Side chain swaps in a nanobody against a Spiroplasma toprim domain protein

The surface this nanobody covers is mostly helical, with a stretch of loop along one side. It belongs to a toprim domain-containing protein from Spiroplasma, and it mixes aromatic and aliphatic side chains with polar and acidic ones. Every structure here is a prediction, and every verdict on binding is computed from those structures rather than measured.

Target sequence: MFVCLFCHNDLRDQTKLCVVSNFFDIIKIEATKVFNGVYHVLNGEINVKNGITPDKLTFPALESRMNDKIIKEVIIAVGATFEGEVTAQYLKTFLQSFDIKISRLAQGIPIYWWFFRLLLMR

Starting nanobody, numbered sequentially rather than by an antibody scheme: QVQLVESGGGPVEAGGSLRLSCAASGRTSPILLAAWFRQAPGKEREFLSVLYVVIGFPSIADSVKGRFTMSRDPAKITVYLQMNGLKPEDTAVYYCAAGNRGLGWHLYEASGYKDWGQGTQVTVSS

The two are predicted to dock like this:
Amino acid sequence: MFVCLFCHNDLRDQTKLCVVSNFFDIIKIEATKVFNGVYHVLNGEINVKNGITPDKLTFPALESRMNDKIIKEVIIAVGATFEGEVTAQYLKTFLQSFDIKISRLAQGIPIYWWFFRLLLMR
Amino acid sequence: QVQLVESGGGPVEAGGSLRLSCAASGRTSPILLAAWFRQAPGKEREFLSVLYVVIGFPSIADSVKGRFTMSRDPAKITVYLQMNGLKPEDTAVYYCAAGNRGLGWHLYEASGYKDWGQGTQVTVSS
Repeated sequence: MFVCLFCHNDLRDQTKLCVVSNFFDIIKIEATKVFNGVYHVLNGEINVKNGITPDKLTFPALESRMNDKIIKEVIIAVGATFEGEVTAQYLKTFLQSFDIKISRLAQGIPIYWWFFRLLLMR
Repeated sequence: QVQLVESGGGPVEAGGSLRLSCAASGRTSPILLAAWFRQAPGKEREFLSVLYVVIGFPSIADSVKGRFTMSRDPAKITVYLQMNGLKPEDTAVYYCAAGNRGLGWHLYEASGYKDWGQGTQVTVSS
């Protein structure tokens, strides 16, 4: 289980999880000052050409975290690359067996547009 | 639960080829991993291959690398094991297995899979 900066913060909404590819994506999302949930870092993206499969990323830790049944909503915020799309597709399939709301951060939108859309999500 | 049905087994002469199929059915959780195992009489189940169904990237056991390949249907509900250059020692019951959350991270072990087919017999004559 990768413990993120905010996972033990009582002021954060523990029911909302934002899944990111790397730690630095947290910094970008936090700069918007609109997301008050917690994070899960995959530490990469699925890459078929280079043999990076889900078992080599933090999906086992994510599964354990989802089994606690605290998380009610997952926001997929992986990158807008080909690898990001493959990762998002796998992540959606992986999460379908949990009783949660799944959404994806819009690709290619500047960070201030992401902020605008996050406000509209509730 | 996923219901898995293997087909395509049977008798074959040494040097021959077979293609096994595994069809999944049922209204269940998505299949994340599909694998082929085999079990010869008196032996434990042997791992042959695994594929991440969404991704389509297979991993093949060294013992059969170069002879066996694993693939999927583009619709992602059927997986195949193409077996070439068959030998008498390949005689076994061949099983497909599906992994989902909670068990599937043990990719190369039978214990990592909760859903199994009934098996299909492959018999290779010399």

At the outset, the binder's CDR1 lies against the helix carrying target Y90, T93 and F94. CDR2 reaches from that helix to target I46, V48 and T53, while CDR3 covers the region around target D55, F59 and E63. Each variant is made from the best design so far, the incumbent, and compared with it. Its swaps carry forward only if it ranks higher.

The first swap is I55P in CDR2, where the isoleucine rests against target I46, P54 and V86. Predicted affinity falls, and the starting design stays. The variant cannot be placed reliably on the target. Proline shortens the side chain's reach and restricts the backbone, which may not suit the way this particular design sits.

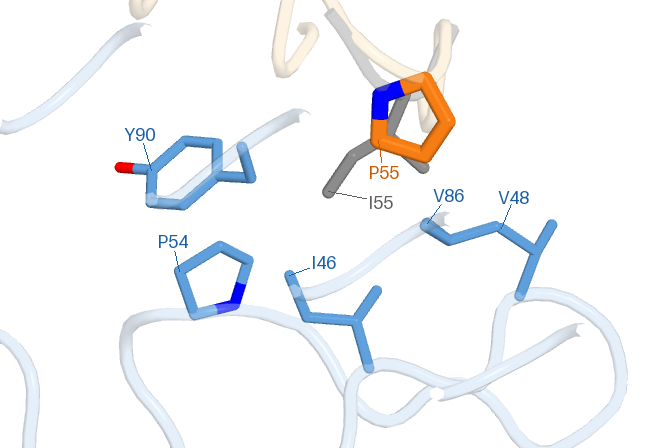
I55P overlaid on the earlier pose, with the old side chain gray, the new one orange, and target I46, V48, P54, V86 and Y90 blue. Dashes in these pictures mark polar contacts in a single prediction; the discussion ignores those that don't recur across predictions.

Y52W changes a CDR2 tyrosine that touches target T53, P54 and Y90 and hydrogen bonds to D55. The variant is predicted to bind better and becomes the incumbent. Tryptophan contacts the same residues without the hydrogen bonds. Elsewhere, binder F57 leaves target G51, and binder R101 loses its bond to target N67 and its packing against S97. The broader ring probably buries enough surface to outweigh these losses.

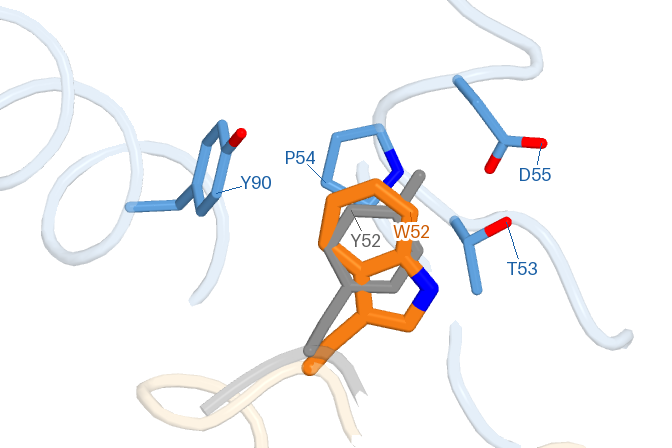
Y52W beside target T53, P54, D55 and Y90.

The next variant combines I55G, W105F and L107D. Binder I55 touches target I46 and P54. In CDR3, W105 spans target P54, D55, F59, P60 and F94 and hydrogen bonds to E63, while L107 leans on D55. Predicted affinity falls steeply, and no dependable pose emerges. Shedding nonpolar surface and placing an acid beside target D55 could both hurt, though their effects cannot be separated.

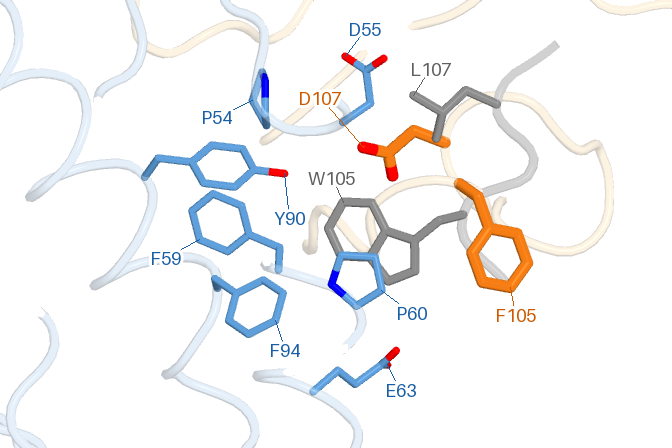
W105F and L107D with target P54, D55, F59, P60, E63 and F94.

G102P and L107Y come together in CDR3. The glycine has no consistent target contact in the incumbent, and the leucine touches target D55. The pair ranks far lower and is dropped, with its position on the target uncertain. A stiffer backbone or an extra ring may be hard to accommodate in a loop that also holds the bulky W105.

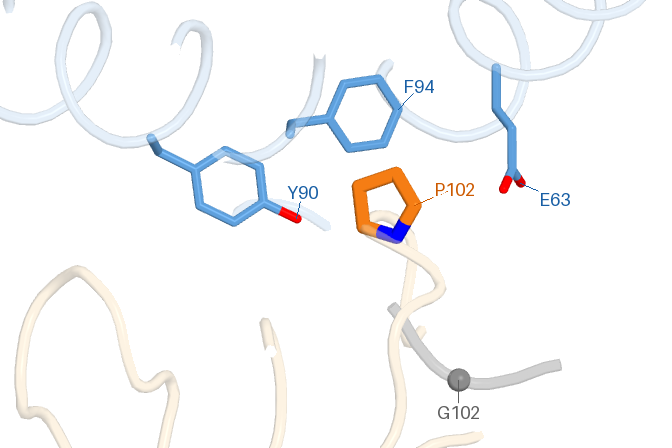
G102P overlaid on the earlier pose, near target E63, Y90 and F94.

Another variant joins G102P with P30G and W105P. P30, in CDR1, touches target T93 and Q96, G102 has no steady partner, and W105 covers the patch around target F59 while bonding to E63. This combination is predicted to strengthen binding, and all three swaps carry forward.

The pose shifts, and P102 now sits against target F59, P60, E63 and F94, while P105 makes no lasting contact. G30 only grazes target T93 and Q96, the backbone of binder S29 gains a hydrogen bond to Q96, and binder W52 leaves Y90. Proline 102 appears to inherit much of the tryptophan's patch, so it may need the space vacated at 105, although no single swap can take the credit.

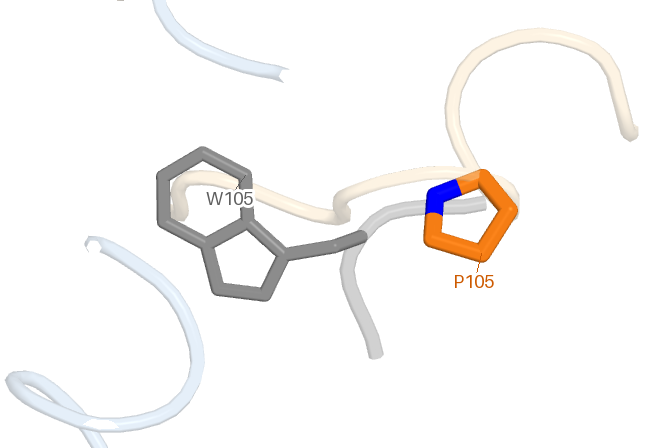
W105P with the old binder overlaid on the new pose and no target residue near enough to draw.

S29I, F57L and P102Q alter all three CDRs. S29 bonds through its backbone to target Q96, F57 touches V48 and T53, and P102 occupies the F59 patch. Predicted affinity is about the same, so the incumbent stays. I29 loses steady contact, L57 keeps the old partners, and Q102 holds the patch while hydrogen bonding to target Y90 and, through its backbone, E63. Binder L32 loses target T93, and binder R101 gives up the salt bridge it makes with E63 in the incumbent. Gains and losses plausibly cancel.

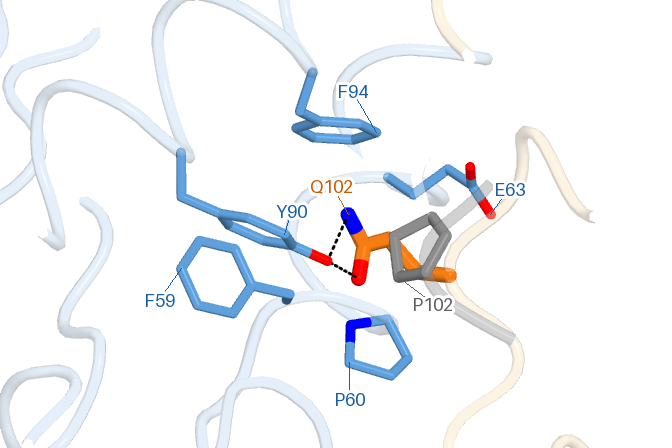
P102Q among target F59, P60, E63, Y90 and F94.

V54Y replaces a CDR2 valine lying against target Q89, Y90 and T93. The swap is predicted to weaken binding greatly, leaving no trustworthy pose. A short side chain pressed against a helix often has little spare room, and tyrosine probably exceeds it.

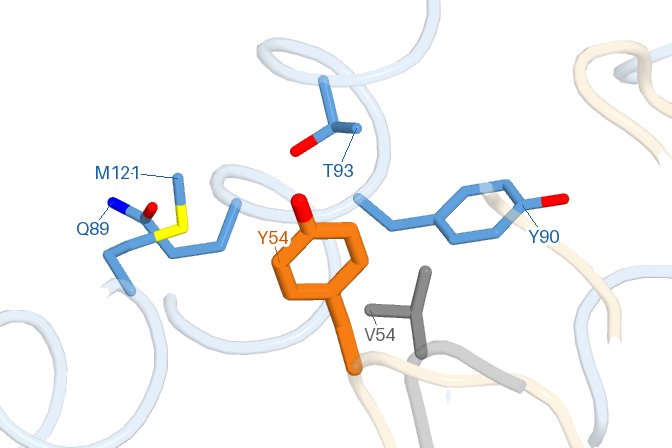
V54Y near target Q89, Y90, T93 and M121.

V54F follows, along with R101Y and L107K. The valine touches target Q89, Y90 and T93, the arginine pairs with E63, and the leucine meets D55. This variant ranks far lower and finds no clear placement. That fits the idea that binder position 54 has no room for a ring, though removing the salt bridge or changing 107 may also contribute.

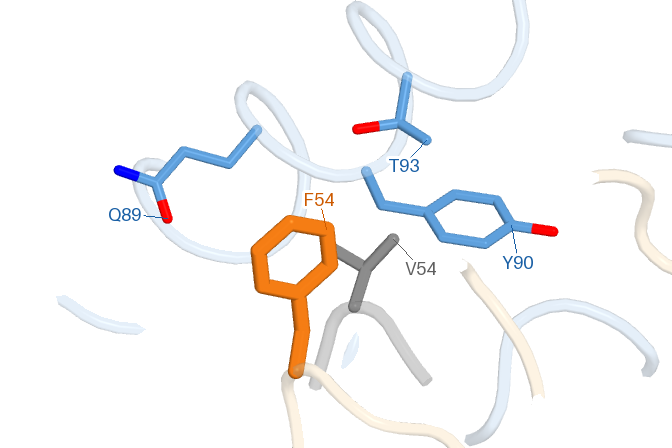
V54F beside target Q89, Y90 and T93.

In CDR1, L32Y changes a leucine nestled among target Y90, T93 and F94. Predicted affinity falls sharply, and the new contacts cannot be read with confidence. Leucine seems well matched to this largely nonpolar spot, whereas tyrosine is longer, flatter and tipped with a hydroxyl.

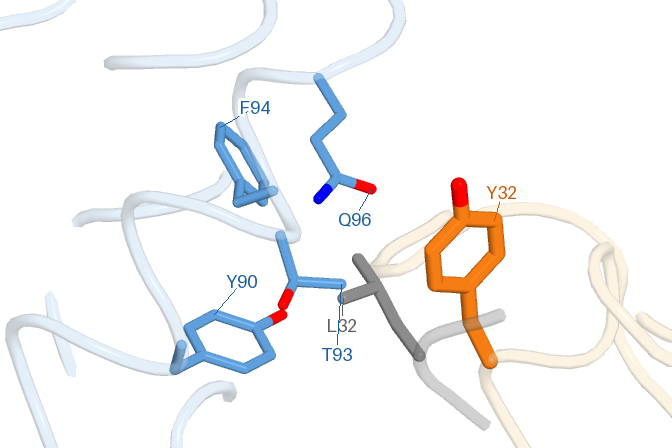
L32Y with target Y90, T93, F94 and Q96.

W52K puts lysine in place of the tryptophan covering target T53, P54 and D55. The variant is predicted to bind much worse, and its pose is unresolved. Lysine could in principle pair with D55, but a thin, flexible chain probably cannot replace a ring lying against proline. A nearby opposite charge is no guarantee of a gain.

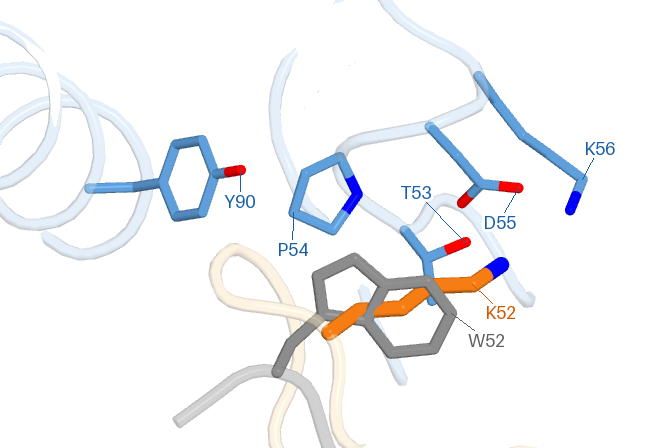
W52K overlaid on the earlier pose, by target T53, P54, D55, K56 and Y90.

L32H and L107Y exchange two leucines, the first touching target Y90, T93 and F94 and the second D55. The pair ranks far lower, with no reliable arrangement of the two chains. As with tyrosine at 32, a polar ring may be a poor substitute for leucine, but this variant does not isolate that swap.

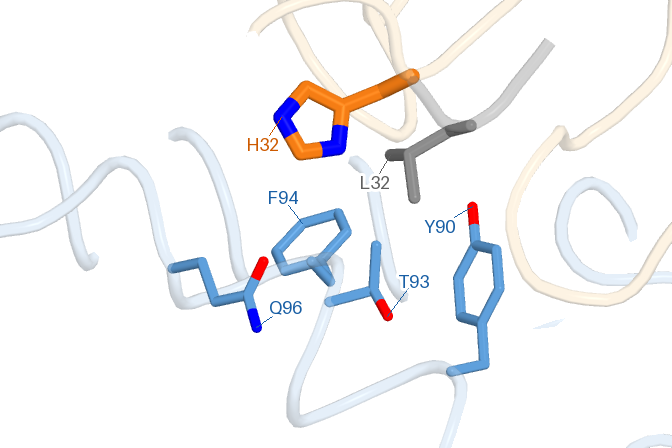
L32H with target Y90, T93, F94 and Q96.

G104E adds a side chain to a CDR3 glycine that only brushes target D55 and P60. Predicted affinity falls a long way, and the binder has no settled position. Glutamate may be repelled by D55, but more generally the loop may need glycine's small size or backbone freedom here.

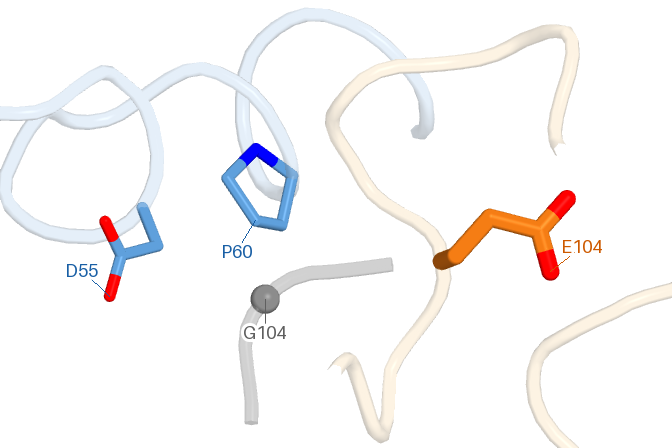
G104E overlaid on the earlier pose, near target D55 and P60.

I55P now returns on the present incumbent, where the isoleucine touches target I46, P54 and V86. Predicted affinity rises, and the swap is kept. Proline contacts target I46 and V48, binder S29 gains a hydrogen bond to Q96, and binder V54 loses T93. The same swap ranks lower in the starting design, so the intervening changes, perhaps through the shifted pose, seem to let proline fit against the target's nonpolar loop residues. A swap's value depends on its background.

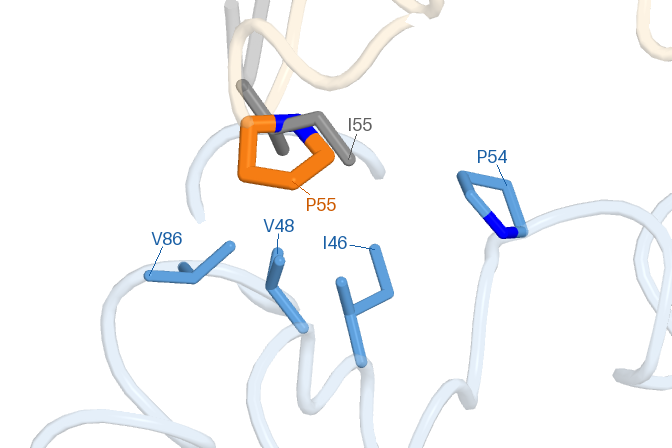
I55P beside target I46, V48, P54 and V86.

The next variant pairs L33E with L107Y. L33, in CDR1, has no regular target contact, and L107 touches target D55. The variant is predicted to bind better and takes over as incumbent. E33 lightly brushes target Y90, Y107 stays against D55, and binder P55 adds contact with target P54. These small changes do not clearly explain the gain. They do show that Y107, present in two much lower-ranked variants, is acceptable in this setting.

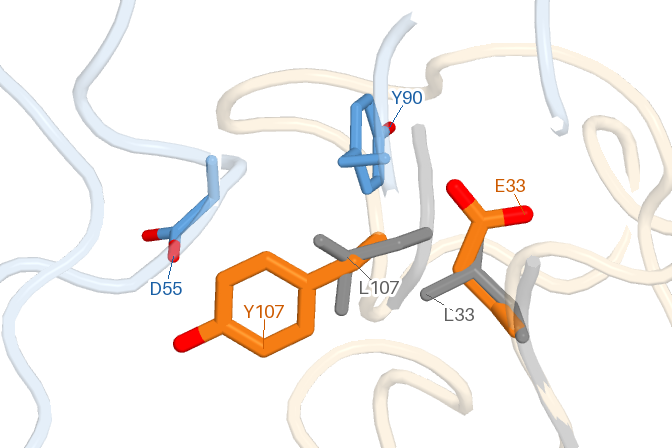
L107Y and L33E with target D55 and Y90.

L32Y, P102I and P105N are made together. L32 sits among target Y90, T93 and F94, P102 meets F59, P60, E63 and F94, and P105 just reaches D55. The set is predicted to weaken binding severely and yields no credible pose. L32Y is the likeliest cause, given its effect alone, so little can be concluded about the two prolines.

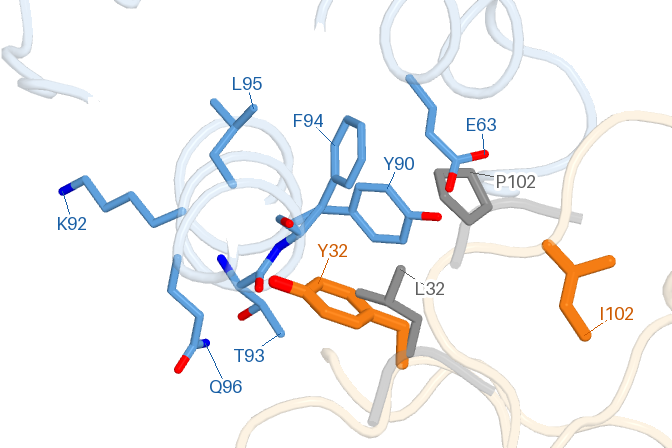
P102I and L32Y overlaid on the earlier pose, near target residues including E63, Y90, T93 and F94.

F57Y and H106R change a CDR2 ring touching target V48 and T53 and a CDR3 histidine with no stable contact. The variant ranks about level, and neither swap is kept. Y57 has the same partners as phenylalanine, and R106 also makes no steady contact, which probably explains why so little changes.

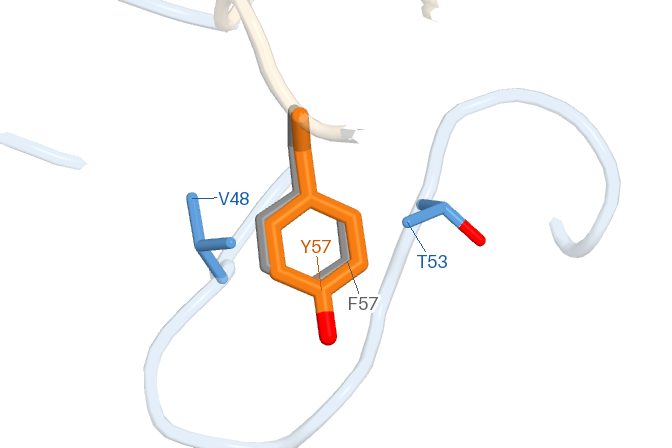
F57Y beside target V48 and T53.

G104Y puts an aromatic ring on the CDR3 glycine that skims target D55 and P60. The variant is predicted to bind far worse, and the incumbent stays. No pose is certain enough to show the new contacts. With both an acid and a neutral ring ranking far lower here, charge alone is an unlikely explanation, and a need for glycine's small size or flexibility fits both results.

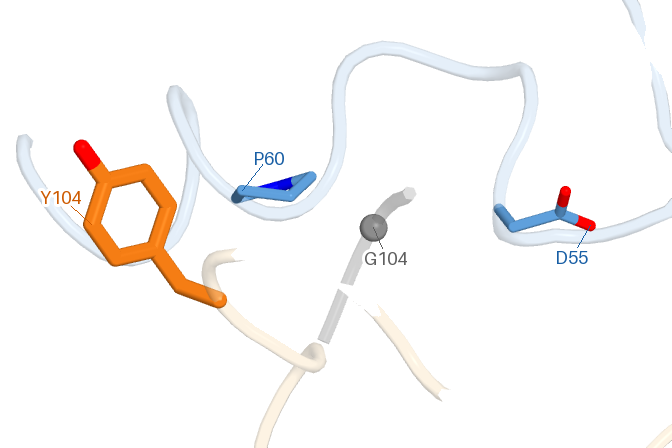
G104Y overlaid on the earlier pose, near target D55 and P60.

Back in CDR2, F57Y is paired with its neighbor G56N. The phenylalanine touches target V48 and T53, and the glycine has no persistent partner. Predicted affinity rises, and both swaps enter the incumbent. Y57 keeps the same contacts and N56 makes no steady ones, so contacts do not account for the result. Since F57Y brings no gain alongside H106R, asparagine may help by shaping CDR2, alone or together with the tyrosine.

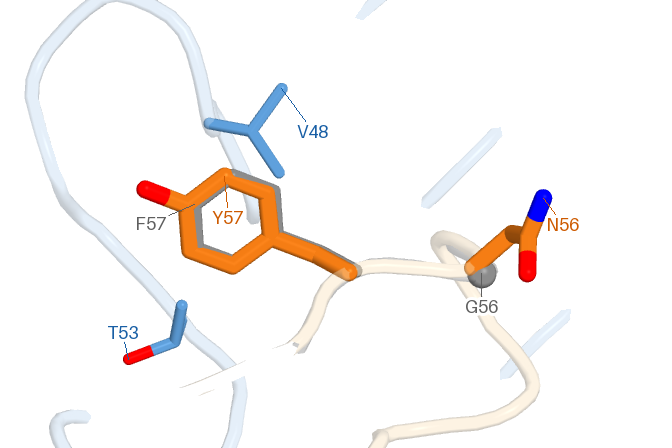
F57Y and G56N with target V48 and T53.

This incumbent is the best design overall. It carries P30G, L33E, Y52W, I55P, G56N, F57Y, G102P, W105P and L107Y. It is predicted to bind far better than the starting nanobody, and its interface is modelled with confidence.

Final nanobody: QVQLVESGGGPVEAGGSLRLSCAASGRTSGILEAAWFRQAPGKEREFLSVLWVVPNYPSIADSVKGRFTMSRDPAKITVYLQMNGLKPEDTAVYYCAAGNRPLGPHYYEASGYKDWGQGTQVTVSS

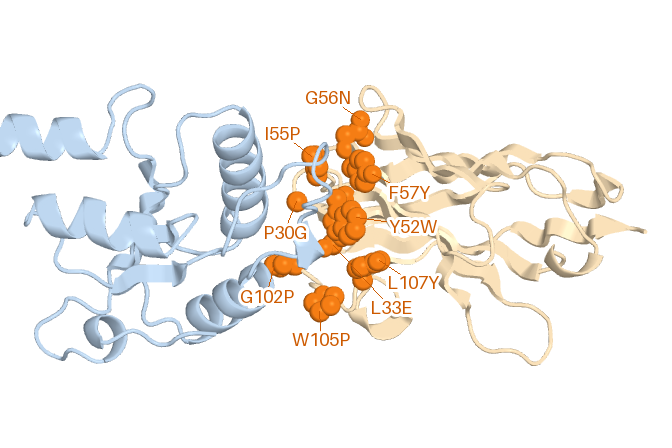
The whole final complex, with the target pale blue, the binder pale orange, and side chains that differ from the start as orange spheres.

Against this target, the predictions favor modest aliphatic side chains on the helix bearing Y90. Binder L32 sits among target Y90, T93 and F94, and binder V54 meets V86, Q89 and Y90. They favor a broad ring at binder position 52, with tryptophan ahead of tyrosine, over target T53, P54 and D55. Near target I46 and V48, position 55 suits a compact nonpolar residue, with proline preferred only in the later background, while position 57 accepts phenylalanine, tyrosine or leucine in the combinations tried.

In CDR3, the favored arrangement has P102 covering target F59, P60, E63 and F94, a placement that arrives together with G30 and P105. Binder R101 forms a salt bridge with target E63, Y107 rests on target D55, and in CDR1 the backbone of S29 bonds to target Q96, though no variant tests these contacts singly.

The predictions argue against aromatic rings at binder positions 32 and 54, lysine at 52, and large side chains in place of G104. Charged residues at 107 and glycine at 55 also deserve caution, although they appear only alongside other swaps in variants that rank far lower.